The target is an SCP domain-containing protein from Cyanophyceae.

Target sequence: MEKQLLNLMILLTSLLAFNQPLMSQSNFKEAILKTHNKYRQEVNLSPLTWSNTLAEDAQKWADHLASLGGDQLKHDPNPNGQGENIWFGTSNQFTYAEMVDGWGQEKQYFVPGRFNLETVSSTGNWSDVGHYTQIVWKNTKKVGCATSTAGGNDILVCRYHPQGNIIGQPVY

Starting binder sequence: ETEEERRLRELREEANRIIDELAERKFRREFRERGRGSYGLGPPSVRFQSDNIEEVERIIAFAKAQL

All structures and binding effects described here are computed predictions, not experimental measurements.

## Variant 1: P44K

The change P44K, in the binder's first strand, leaves predicted affinity about the same. Proline rests against target W126, S127, G130 and H131, whereas lysine lies against target H75 and the binder shifts position. New contacts from binder loop residues R36 and G37 may offset the losses. The starting design is retained.

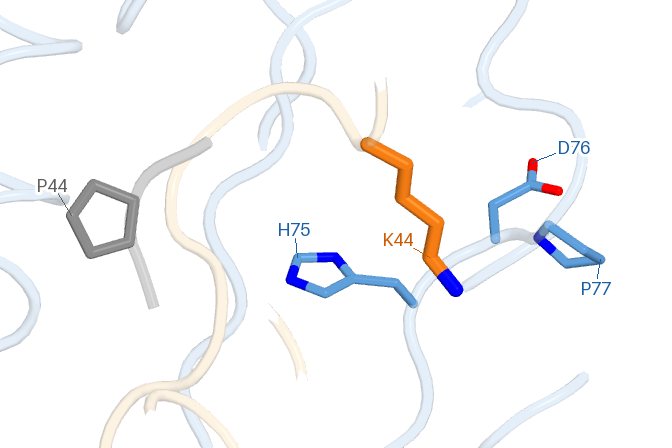
P44K near target H75, D76 and P77, with the old binder overlaid on the new pose; the old side chain is gray, the new one orange and target residues blue. In every panel, a dashed line is a polar contact in that particular model; a bond that most other predictions lack is treated as absent in the text.

## Variant 2: P43M

With P43M, in the same strand, the design is predicted to bind far more tightly. Proline contacts only target H75. Methionine nestles against target L73, K74, H75 and I86, and its backbone adds hydrogen bonds to I86 and H131. The longer side chain probably fills this site better, and unlike proline, methionine has a backbone NH available for strand pairing. This becomes the best design so far.

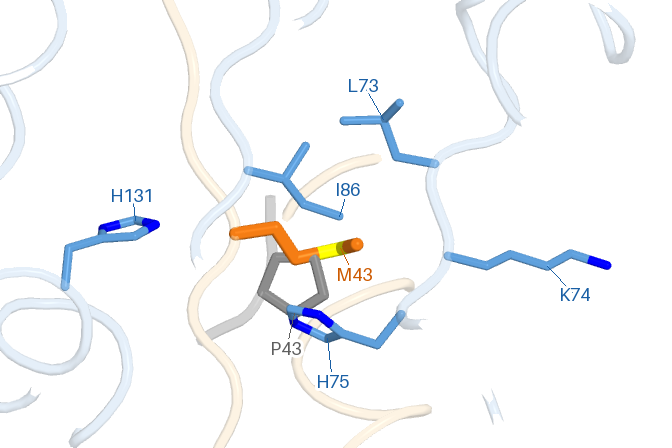
P43M with target L73, K74, H75, I86 and H131.

## Variant 3: S38D, Y39R, L41P and P44G

Together, the loop changes S38D and Y39R and the strand changes L41P and P44G are predicted to impair binding. Binder position 38 loses its hydrogen bond to target Q93, and position 39 those to target T90 and N153. Proline at 41 gives up backbone pairing with target F88, while glycine at 44 has no side chain to pack. Any of these losses could contribute, and the set is discarded.

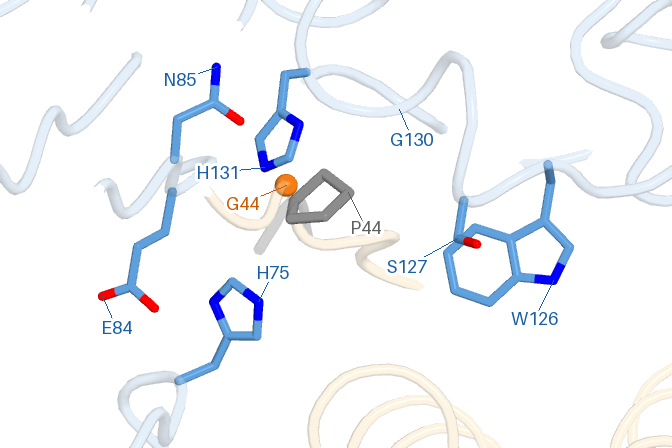
P44G with target H75, W126, S127, G130 and H131.

## Variant 4: G42S

Predicted affinity decreases with G42S in the first strand. Glycine only grazes target I86 and H131, while serine presses against H131 and hydrogen-bonds to target W103. However, neighboring binder M43 loses its backbone bond to target H75, suggesting that even a small side chain disturbs how the strand sits. Glycine stays.

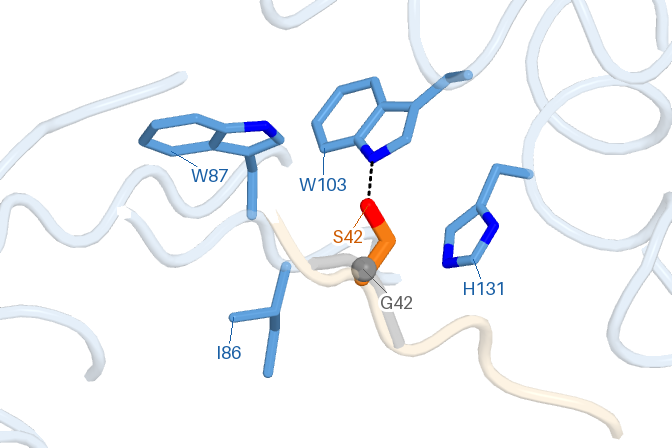
G42S among target I86, W87, W103 and H131.

## Variant 5: K26L

The variant carrying K26L, in the first helix, is expected to be a weaker binder. Lysine lies against target S127 and forms a salt bridge with target D128. Leucine makes only glancing contact and cannot pair with the acid, which probably explains the decline. Lysine is kept.

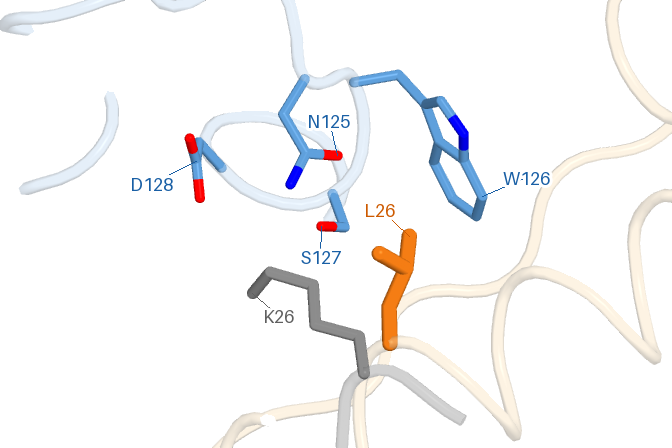
K26L beside target N125, W126, S127 and D128.

## Variant 6: A63L

A63L, in the second helix, is predicted to improve binding greatly. Alanine has no lasting contact with the target, but leucine reaches target L117 and W126. Binder L22 also meets W126, although binder I19 loses touch with both residues. Covering this hydrophobic patch with a larger nonpolar side chain is the likely benefit. A63L joins P43M in the best design so far.

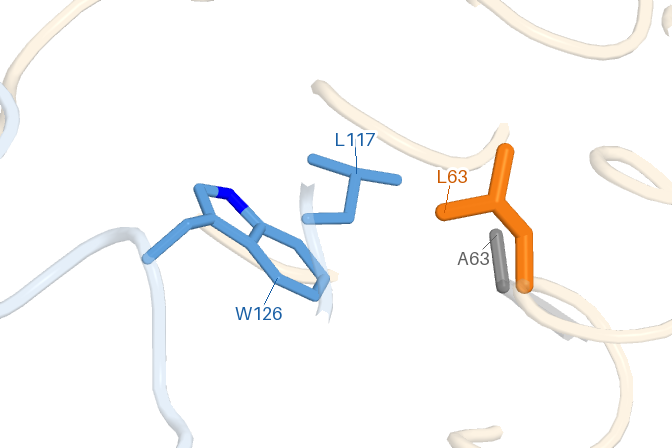
A63L with target L117 and W126.

## Variant 7: E24G

Predicted affinity decreases sharply with E24G in the first helix. Glutamate lies along target K74, an oppositely charged neighbor, while glycine makes no steady contact. Binder L63 also loses target W126. Because glycine tends to destabilize helices, the cost may include a loosened scaffold as well as the missing side chain. The change is dropped.

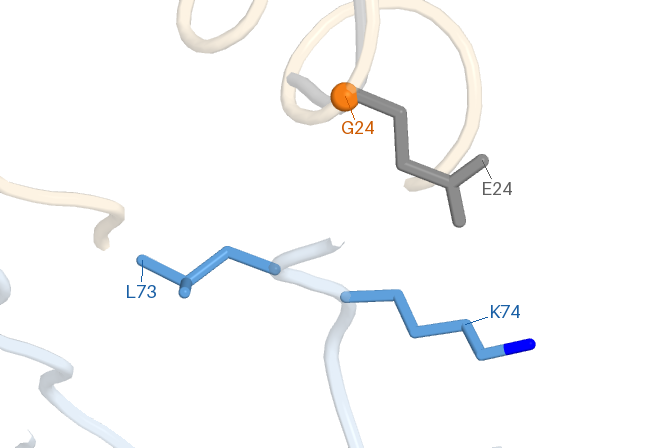
E24G near target L73 and K74.

## Variant 8: Y39E

With the loop change Y39E, the design is predicted to bind more weakly. Tyrosine rests on target F88 and G89, hydrogen-bonds to N153 and holds T90 through its backbone. Glutamate replaces all this with a backbone hydrogen bond to target W87, and binder S38 loses packing too. The aromatic ring appears to help seat the loop, and tyrosine remains in the best design so far.

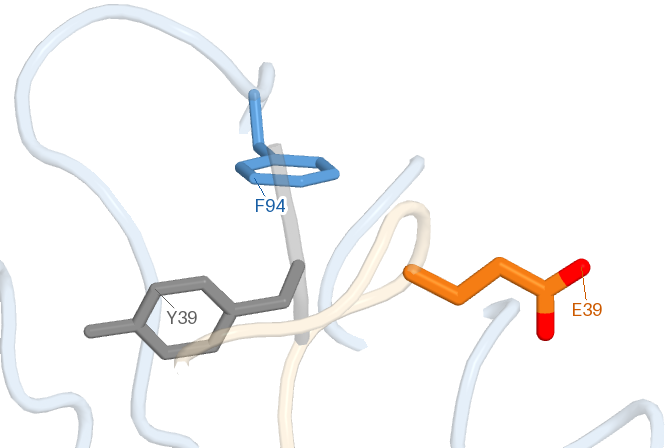
Y39E near target F94, with the old binder overlaid on the new pose.

## Variant 9: P44A

P44A makes no appreciable difference to predicted binding. Alanine gives up contact with target S127 but still fits against G130 and H131, keeps the backbone hydrogen bond to H75 and adds one to H131. The proline ring thus seems dispensable in this strand, though the variant is not adopted.

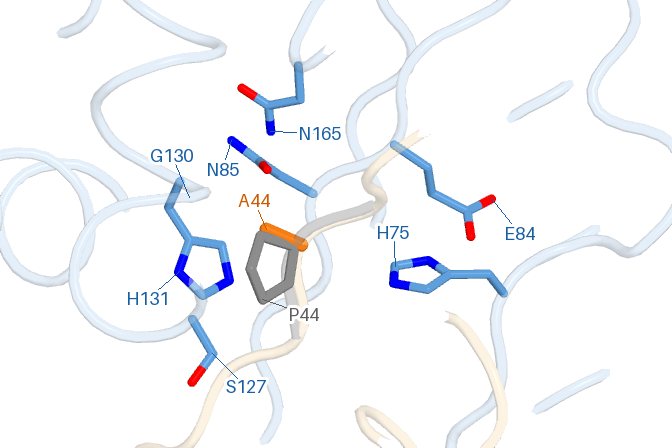
P44A with target H75, S127, G130 and H131.

## Variant 10: R47I

R47I, in the second strand, is expected to leave binding essentially unchanged. Both residues pair through their backbone with target N165 and I167, and isoleucine adds side-chain contact with Q163 and I166. The backbone probably matters most here. Arginine stays.

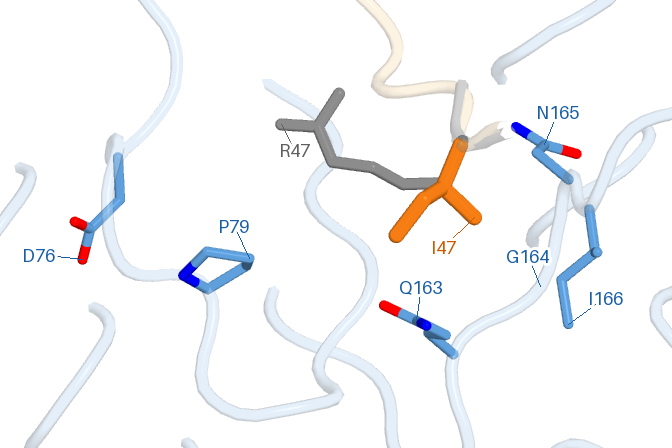
R47I alongside target Q163, N165 and I166.

## Variant 11: A23L, Y39E, P44A and F48V

The combination of A23L, Y39E, P44A and F48V is expected to give a stronger binder. In the first helix, L23 reaches target W126, which alanine did not. Binder A44 still fits against target G130 and H131, but E39 loses the tyrosine's contacts, and V48 only brushes target I167, where phenylalanine had packed.

Since Y39E alone was unfavorable and P44A neutral, added coverage of target W126 is a plausible explanation, although neither A23L nor F48V is tested alone. All four changes pass into the best design so far.

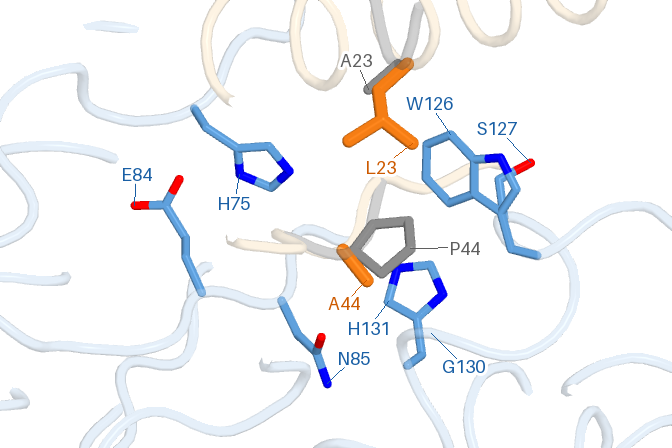
P44A and A23L with target H75, W126, S127, G130 and H131.

## Variant 12: Q49A

Predicted affinity holds steady with Q49A, in the loop after the second strand. Glutamine leans on target I166 and alanine scarcely reaches it, so this contact seems to contribute little. The change is not carried forward.

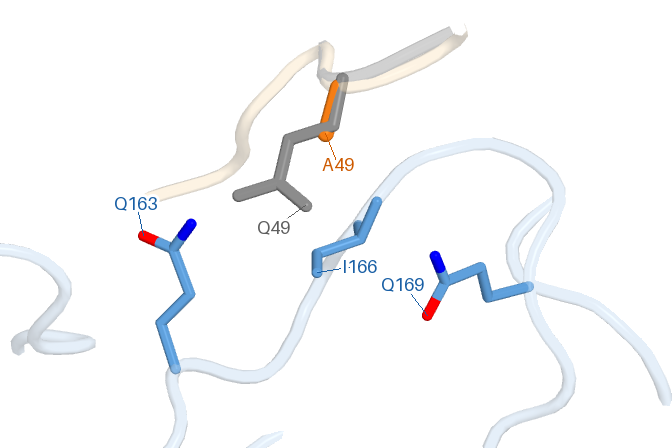
Q49A near target Q163, I166 and Q169.

## Variant 13: I19M, G42S, M43H and F62Y

With I19M, G42S, M43H and F62Y, the design is predicted to bind much more weakly. In the binder's helices, M19 keeps target W126 and adds I167, while Y62 keeps target L117 and E118. In its first strand, S42 again hydrogen-bonds to target W103, and H43 lacks methionine's contact with target K74. G42S was unfavorable alone, and a polar ring beside it may compound the problem, but the effects cannot be separated. None is kept.

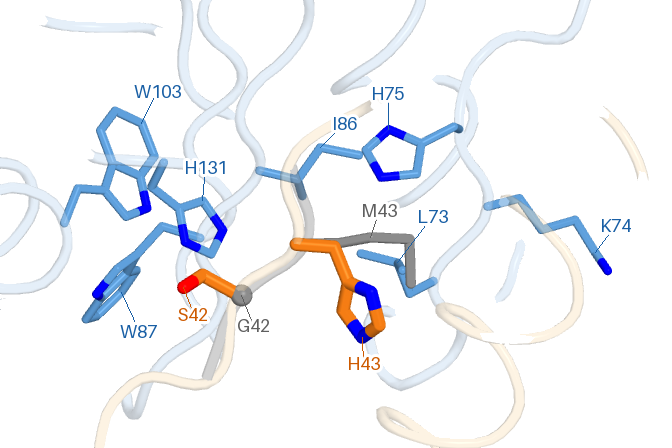
M43H and G42S with target L73, K74, H75, W87, W103 and H131.

## Variant 14: L63K

L63K, in the second helix, is predicted to impair binding. Leucine covers target L117 and W126, whereas lysine merely skims L117. Binder I19 and L22 also lose contact with target W126. A charged group appears poorly suited to this nonpolar cluster, and leucine is retained.

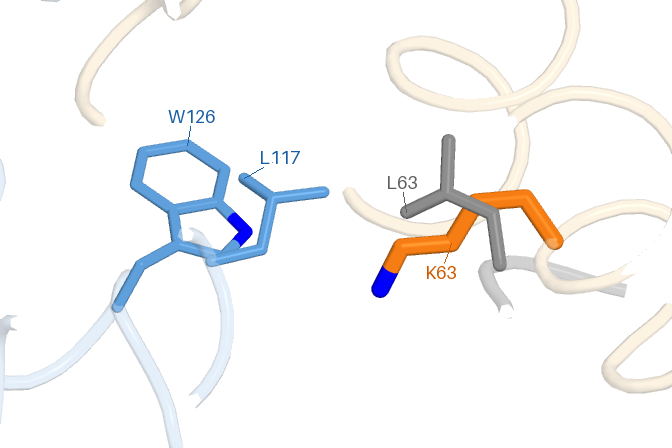
L63K beside target L117 and W126.

## Variant 15: I59K

The variant with I59K, one turn earlier in that helix, is expected to bind about as well as the best design so far. Both side chains touch target I167, lysine presumably using the hydrocarbon stretch below its charge. Isoleucine stays.

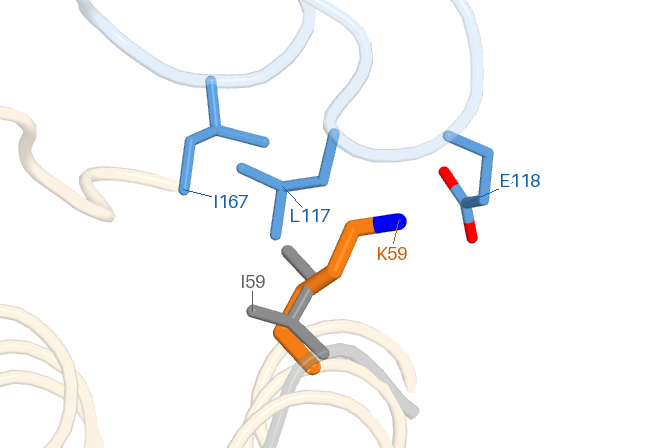
I59K with target L117, E118 and I167.

## Variant 16: M43I

M43I has little effect on predicted affinity. Isoleucine preserves the strand's backbone bonds to target I86 and H131 and its packing against L73, K74 and H75, while also touching I86. Either aliphatic side chain seems to serve, and methionine is kept.

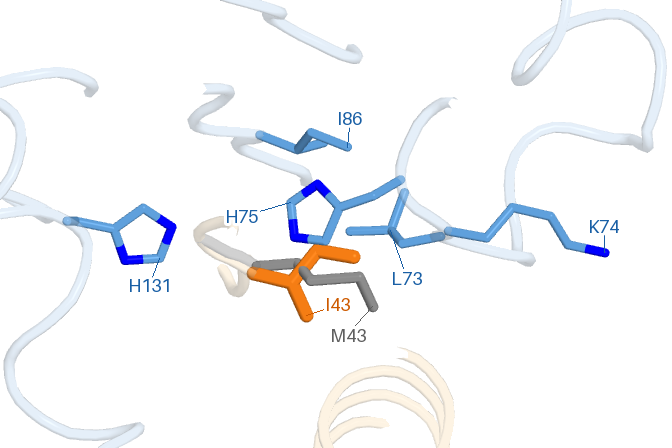
M43I among target L73, K74, H75, I86 and H131.

## The best design and what the target favors

The best design overall is variant 11, which carries A23L, Y39E, P43M, P44A, F48V and A63L. It is predicted to bind far more tightly than the starting design, with a confidently modelled interface.

Final binder sequence: ETEEERRLRELREEANRIIDELLERKFRREFRERGRGSEGLGMASVRVQSDNIEEVERIIAFLKAQL

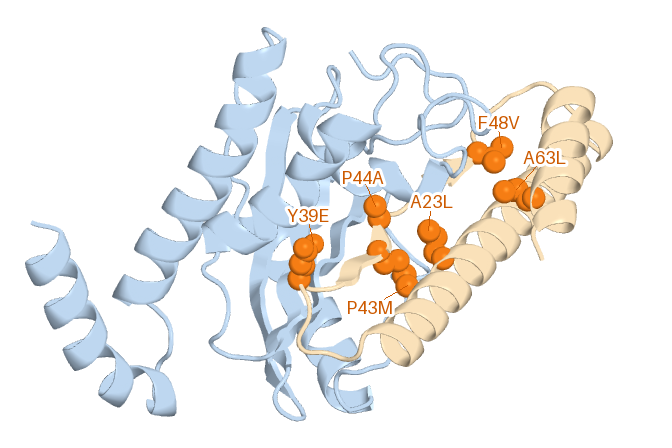
The final complex, with the target pale blue, the binder pale orange and side chains that differ from the start as orange spheres.

The predictions favor a binder whose strands pair with the target backbone at I86, F88, N165 and I167, supported by nonpolar packing at two sites. Binder position 43 suits methionine or isoleucine against target L73, K74 and H75. Position 63 suits leucine against target L117 and W126, with binder I19, L22 and L23 probably helping to cover the tryptophan. The predictions also favor binder E24 beside target K74, binder K26 opposite target D128, and glycine at 42. Tyrosine at 39 is preferred to glutamate in isolation, even though the final design carries glutamate.

Binder positions 44, 47, 49 and 59 tolerate the single changes tried. The choices to avoid, according to the predictions, are proline at 43, serine at 42, glycine at 24, leucine at 26, and alanine or lysine at 63.